Side-chain swaps in a minibinder against an Agaricomycetes HD domain-containing protein

A phenylalanine on a target loop, surrounded by side chains from both binder helices and the loop between them, is the most distinctive residue of this site. The target is an HD domain-containing protein from Agaricomycetes, possibly a single domain of it, and the minibinder has 76 residues. All structures and binding effects described here are computed predictions, and none has been measured.

Target sequence: MSSTNTDPNVAFYGFSPVARDPDVLFDGHPTASGDNPKQDLFTIENFPLPDSSLVRDVKAFVKNELDEQTFNHSNRVYVYGVALTKTHFPHWSYDYETYYLACLLHDIGTAEKYLATTKMSFEFKGAIVARELIFSLGGVEDQADSVCDAIVRHQDIFVKGGNITMIGQILQLSTVLGMSIVSIPRLTLDHASSSRQHGMSSQPHSPTTDRDNNNSVPKERLVWALCPRY

Starting binder sequence: MTREEAIAFLERRIAEYADNRDEVAREYAEYYRELDRRFNTRDDPYSPDFYDDMRDNVRTARRLLISLLEFVRRSA

The predicted pose of the binder on its target:
């Protein structure tokens, strides 16, 4: 009978436990500048952007099911999570493809056809849909399970104590960060900012910056990730 | 948006979150109330303790903004 204390797939697919409480999490992980005196410069060429056939199929599905704003949000969440881990948790290791799939699928439960047919909260329905989709597209069980686990929990930001999976925490924190960037509508409204262009022109951040060519993160896409789509 | 514009944007947003914590927490609370209304979330966005949770969320968000600013500053 085998006794495996550490299955390498636990670490690879992002199941490793990390603290759920951000105060505990950040206290245990000093800033990158303190622990990494020779910190590498982050370049567009070094920024991972998975582009397997599974990723392409999932992107096509999600793009068809979600509105453009939600799809773009999901892609920004991926960029935020990689940026956060490279900056603050450089010792964390996880499969970037599995994280990207979780990002792409995390809001799938908001699609009208699922909302109209379930009494579950959207994250639970979305997690079930995501797991089944990944299986149907040839993904492996550990990957599908990790994506499912992360999505189920990504609305649990008020749950205190205990642990969460590494990919789950990256997803949860990155959605919080994304919300702080895009601004809840009232946060962007004040009298001094009334000239903001919510109804701005024919070319927000160009539609041609979409991910049709393997989704490398070019220099302008890093800037795009910081600029909300109105 | 240039790298310098992104840095300035993040610095401003970090300051907003520090200087207006209660107001930002109220906006987060309204967001989660809307999320529950539309998508059947499991949170209790109407409980008395929810506002304290939102103030904690603002602190977490501010820290994440600082981490992203550091990333942008070290980007080539």
């Amino acid at each position: 009978m085998s006794s495996t204390n550490t299955d390498p797939n636990v670490a690879f697919y992002g199941f490793s436990p990390v603290a759920r409480d951000p105060d505990v999490l950040f206290d245990g992980h000093p800033t990158a500048s303190g622990d990494n005196p020779k910190q590498d410069l982050f370049t567009i060429e070094n920024f991972p952007l998975p582009d397997s056939s599974l990723v392409r199929d999932v992107k096509a599905f999600v793009k068809n099911e979600l509105d453009e704003q939600t799809f773009n949000h999901s892609n920004r969440v991926y960029v935020y999570g990689v940026a956060l881990t490279k900056t603050h948790f450089p010792h964390w290791s996880y499969d970037y493809e599995t994280y990207y799939l979780a990002c792409l699928l995390h809001d799938i439960g908001t699609a009208e056809k699922y909302l109209a047919t379930t009494k579950m909260s959207f994250e639970f329905k979305g997690a079930i849909v995501a797991r089944e989709l990944i299986f149907s597209l040839g993904g492996v069980e550990d990957q599908a399970d990790s994506v499912c686990d992360a999505i189920v929990r990504h609305q649990d930001i008020f749950v205190k104590g205990g642990n969460i999976t590494m990919i789950g925490q990256i997803l949860q924190l990155s959605t919080v960060l994304g919300m702080s960037i895009v601004s809840i509508p009232r946060l962007t409204l004040d009298h001094a900012s009334s000239s903001r262009q919510h109804g701005m022109s024919s070319q927000p951040h160009s539609p041609t910056t979409d991910r049709d060519n393997n989704n490398s993160v070019p220099k302008e896409r890093l800037v795009w990730a910081l600029c909300p789509r109105y | 948006m240039t790298r310098e514009e992104a840095i300035a944007f993040l610095e401003r947003r970090i300051a907003e979150y520090a200087d207006n914590r209660d107001e930002v927490a109220r906006e987060y609370a309204e967001y989660y109330r809307e999320l529950d209304r539309r998508f059947n979330t499991r949170d209790d966005p109407y409980s008395p303790d929810f506002y304290d949770d939102m103030r904690d969320n603002v602190r977490t968000a501010r820290r994440l903004l600082i981490s992203l600013l550091e990333f942008v500053r070290r980007s080539a």

That phenylalanine is target F158. Initially, the binder's first helix runs past target F122 and the stretch from M179 to I184, while its second lies along a largely nonpolar surface that includes target F26, L84 and L177. Each round alters the current lead, the best design so far, and is ranked against it for predicted binding.

Round 1 swaps F to M at position 71, in the binder's second helix, and the variant ranks far lower. The ring rests against target F42, F47 and A83. Methionine keeps F42 and A83 and reaches T87 but loses F47, and the binder shifts. A flexible chain probably replaces a broad ring poorly among these aromatic neighbors.

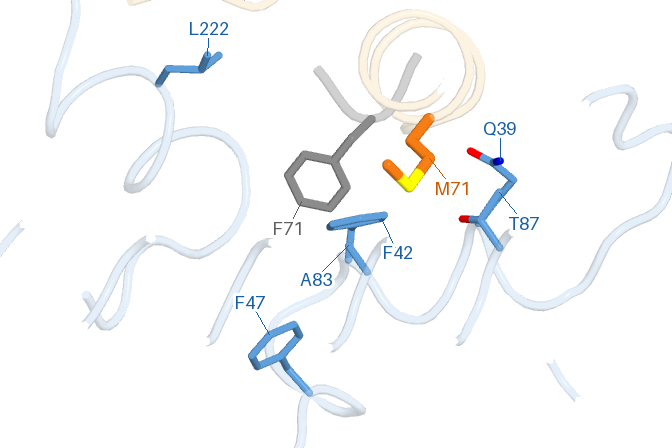
F to M at binder position 71 near target F42, F47 and A83, with the old side chain gray, the new one orange and target residues blue. Throughout, dashed lines are the polar contacts of just the one model drawn; the text goes by what most predictions agree on, which may be fewer bonds.

In round 2, F to G at position 39, in the first helix, ranks lower. Phenylalanine lies against target T110, L115 and F122 and forms a backbone hydrogen bond with F122. Glycine holds no stable contact, the binder moves, and its L35 leaves target F122. New salt bridges from binder R42 to target E123 and D156 apparently cannot repay the lost nonpolar contact.

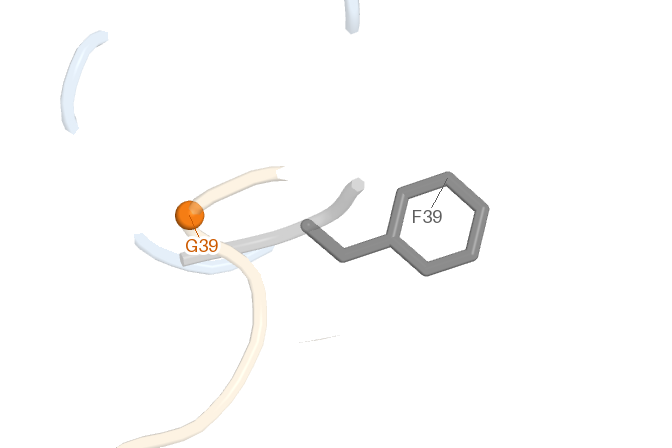
F to G at binder position 39, with the old binder overlaid on the new pose and no target residue near enough to draw.

Round 3 swaps Y to F at position 17, and the rank is essentially unchanged. Either ring on this first helix meets target S180, suggesting that the hydroxyl contributes little.

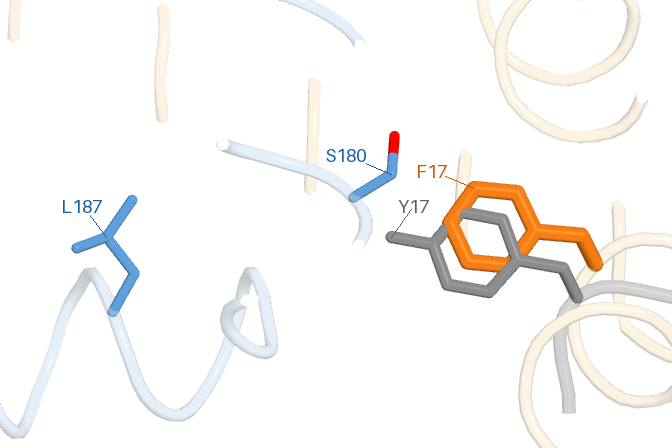
Y to F at binder position 17, beside target S180 and L187.

With F to Y at position 39, round 4 ranks level with the lead. Tyrosine preserves the contacts with target T110, L115 and F122 and the backbone bond, although binder L35 loses F122. The patch seems to accept a hydroxyl without rewarding it.

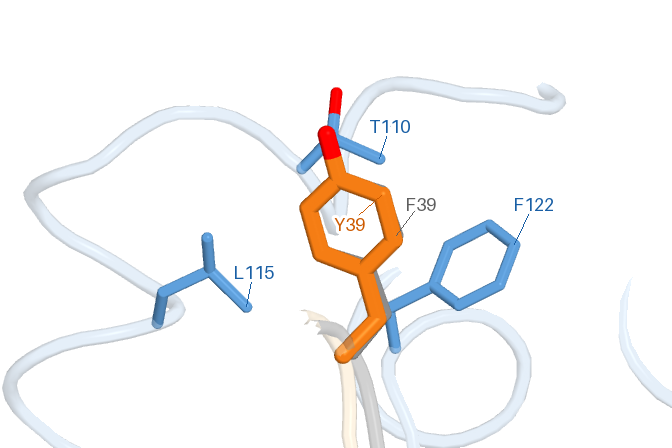
F to Y at binder position 39, with target T110, L115 and F122.

Round 5 swaps R to G at position 63 and ranks lower. Arginine lies against target F26, whereas glycine only grazes P30. Elsewhere, binder F71 loses target F47, and binder D43 approaches the like-charged target D156. The arginine's long aliphatic stem probably covers F26 usefully, and glycine may also loosen the second helix.

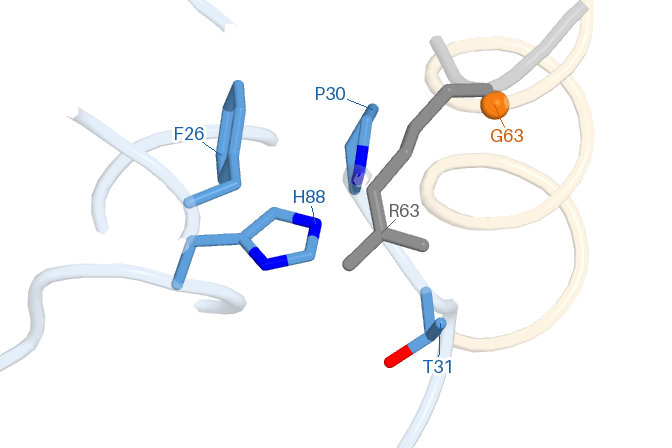
R to G at binder position 63, near target F26 and P30.

Round 6 combines F to L at position 39 with R to M at position 42, for about the same rank. Leucine still meets target T110, L115 and F122, though the backbone bond disappears and binder L35 again leaves F122. In the binder's loop, arginine only brushes target S121, and methionine finds no lasting partner. Nonpolar bulk at position 39 appears to matter more than aromaticity.

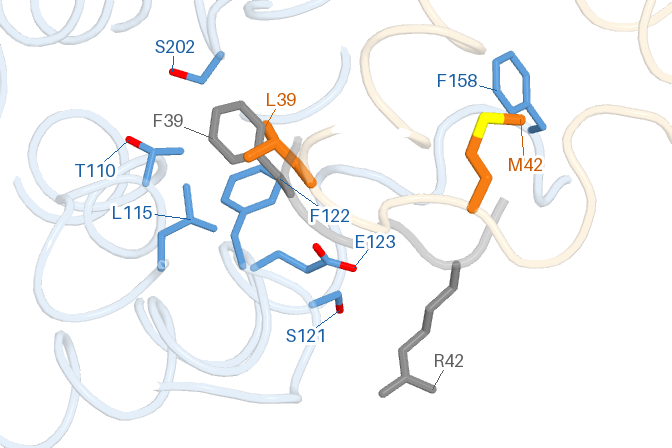
F to L at binder position 39 and R to M at 42, with target T110, L115, S121 and F122.

In round 7, R to H at position 13 together with R to Y at position 74 ranks lower. In the first helix, R13 hydrogen-bonds to the backbone of target S180 and I181; the shorter histidine keeps only I181. Near the binder's end, Y74 trades the arginine's glancing contacts around target F42 for K38. Binder Y17 and Y28 gain hydrogen bonds to target S180, so the contacts do not clearly explain the drop, and neither swap can be singled out.

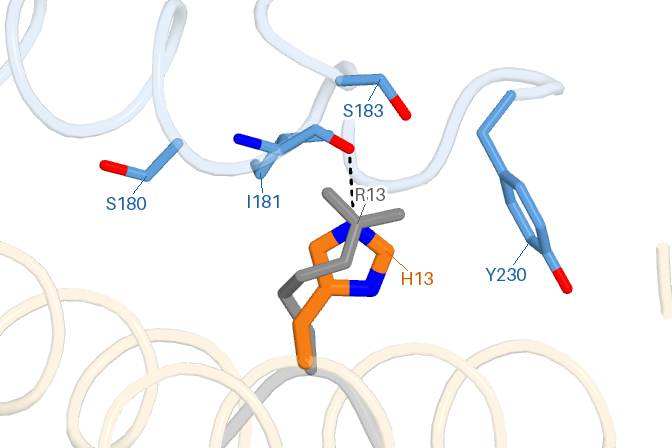
R to H at binder position 13, beside target S180 and I181.

Round 8 swaps L to V at position 68, and the design ranks much lower. Leucine reaches from the second helix to target Y80, L177, I181 and L226. Valine retains only L177, and binder F71 loses target F47. The shorter, beta-branched side chain likely leaves this hydrophobic pocket underfilled.

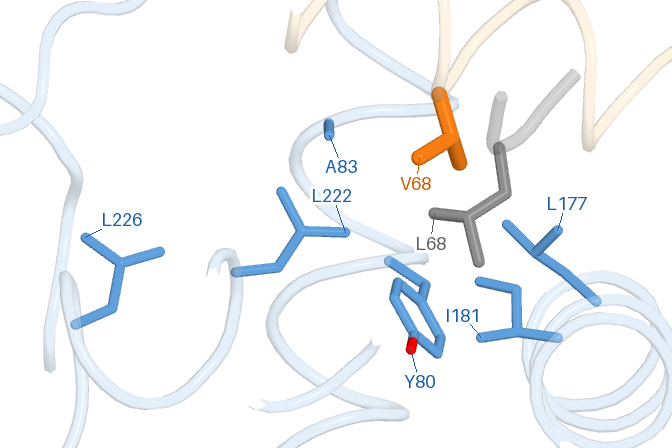
L to V at binder position 68, among target Y80, L177, I181 and L226.

Round 9 pairs R to H at position 13 with A to K at position 61 and ranks far lower. The binder cannot be placed reliably, so its new contacts are unknown. In the lead, A61 on the second helix sits just within reach of target V176 and S180. Because H13 allows a defined complex in round 7, a long, charged lysine crowding this spot is a plausible but unproven cause.

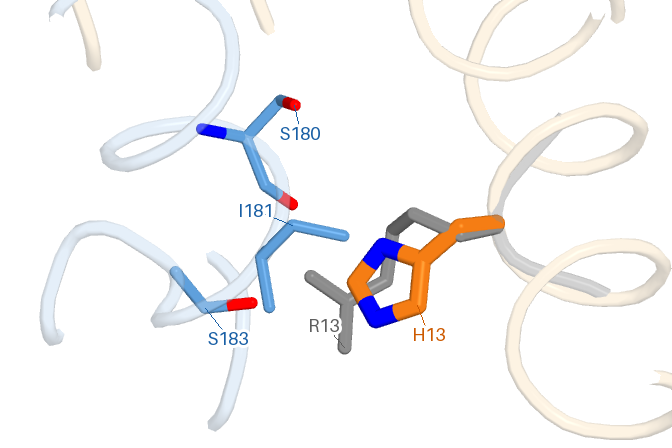
R to H at binder position 13, overlaid on the earlier design's pose near target S180 and I181.

Round 10 swaps L to M at position 35 and S to I at position 67; the variant ranks higher and becomes the current lead. Methionine, in the first helix, meets target F122 as leucine does. In the second helix, serine only skims target L84, T87 and H88, while isoleucine settles against them and F26, and the binder shifts. Filling this largely nonpolar gap may explain the gain, but neither swap is tested alone.

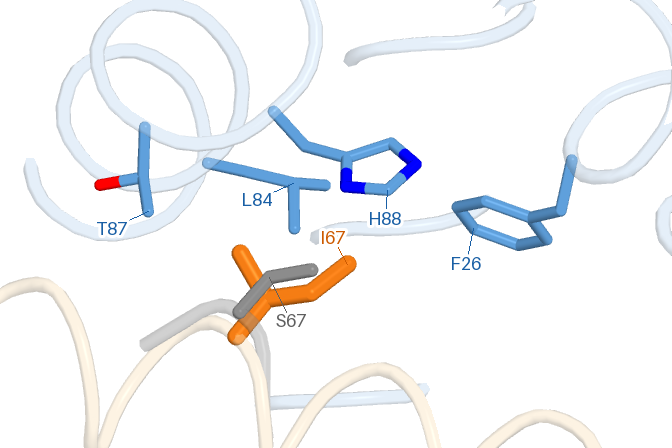
S to I at binder position 67, with target F26, L84, T87 and H88.

In round 11, D to F at position 43 ranks higher and is carried forward, with M35 and I67, as the current lead. Both side chains touch target F158 from the binder's loop, and binder F50 gives up its own contact there. A ring presumably suits this aromatic partner better than a carboxylate, which is costly to shield from water.

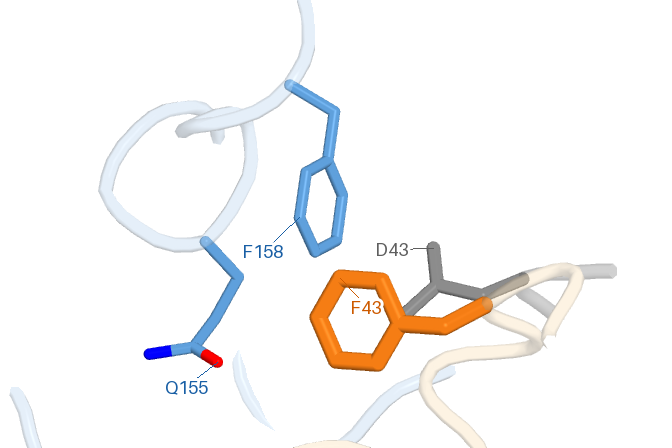
D to F at binder position 43, beside target Q155 and F158.

Round 12, with Y to R at position 28 and L to D at position 68, ranks far lower. No trustworthy arrangement of the complex emerges. In the lead, Y28 on the first helix covers target M179 and I184, and L68 meets target Y80 and L177. Both swaps bring charge to nonpolar surfaces, and either could be responsible.

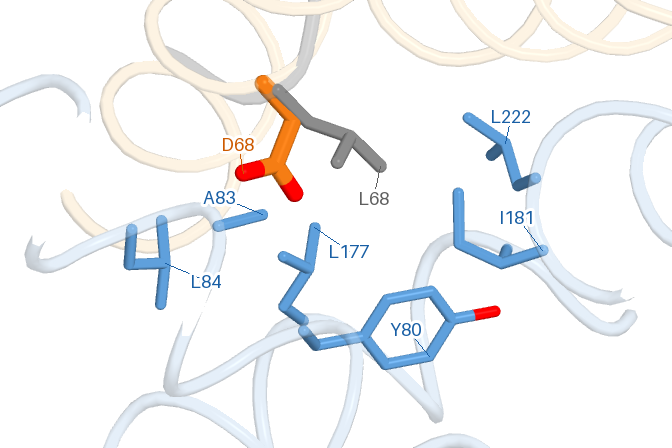
L to D at binder position 68, overlaid on the earlier design's pose near target Y80 and L177.

The swap in round 13 is I to N at position 67, and it ranks much lower. Asparagine stays against target L84, T87 and H88 but loses F26, and binder R74 and A76 lose their backbone bonds to target F42. A polar amide seems ill suited here, supporting the value of a hydrophobic side chain.

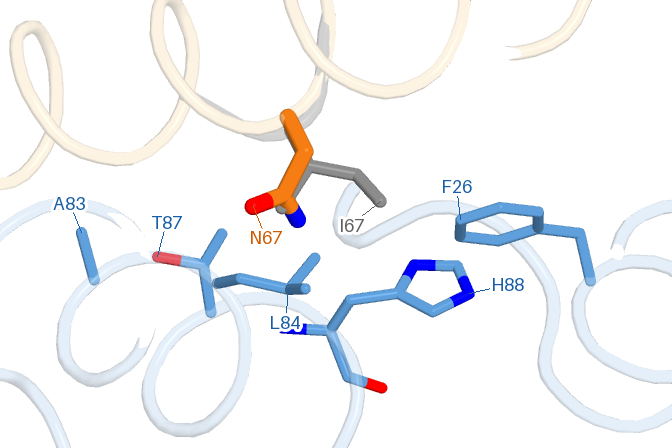
I to N at binder position 67, among target F26, L84, T87 and H88.

Round 14 joins F to K at position 39 with E to D at position 70 and ranks lower. Lysine keeps target T110, F122 and the backbone bond but loses L115. Aspartate, on the second helix, touches target T87 as glutamate does, while the binder's tail lets go of target F42. Charge on the F122 patch may be unfavorable, although the shortened acid could also contribute.

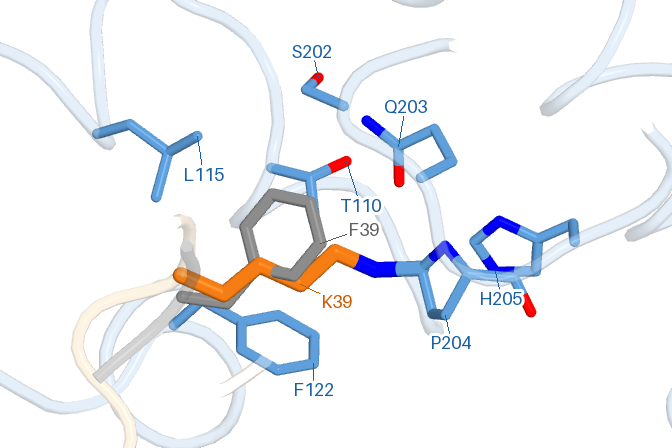
F to K at binder position 39, near target T110, L115 and F122.

Round 15 makes F to Y at position 39 and N to L at position 57, with no appreciable change in rank, so the lead stands. Tyrosine again reproduces the phenylalanine's contacts. On the second helix, asparagine is marginally in touch with target I157 and F158, whereas leucine lies against I157 and V176. This added nonpolar contact brings no evident benefit.

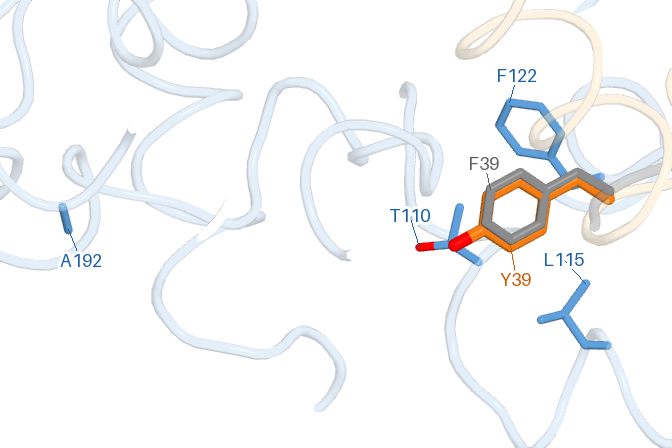
F to Y at binder position 39, with target T110, L115 and F122.

The best design overall comes from round 11 and carries M35, F43 and I67. It ranks higher than the starting binder, and its interface is predicted with confidence.

Final binder sequence: MTREEAIAFLERRIAEYADNRDEVAREYAEYYREMDRRFNTRFDPYSPDFYDDMRDNVRTARRLLIILLEFVRRSA

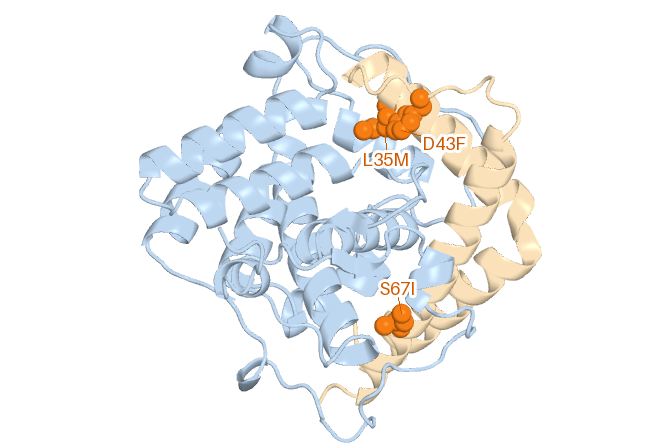
The final complex, with the target pale blue, the binder pale orange and the side chains that differ from the start as orange spheres.

The predictions favor a hydrophobic face on the binder's second helix: isoleucine at 67 against target F26 and L84, leucine at 68 against target Y80 and L177, and phenylalanine at 71 against target F42 and F47. They also favor a ring at binder position 43 beside target F158, arginine over glycine at 63, and a bulky uncharged side chain at 39 for the target's F122 patch, where phenylalanine, tyrosine and probably leucine serve alike.

They disfavor shortening binder position 68, replacing the ring at 71 with methionine, a polar amide at 67 and glycine at 39. On the weaker evidence of paired swaps, charge at binder positions 28, 39, 61 and 68 is also best avoided, and the arginines at 13 and 74 are best kept.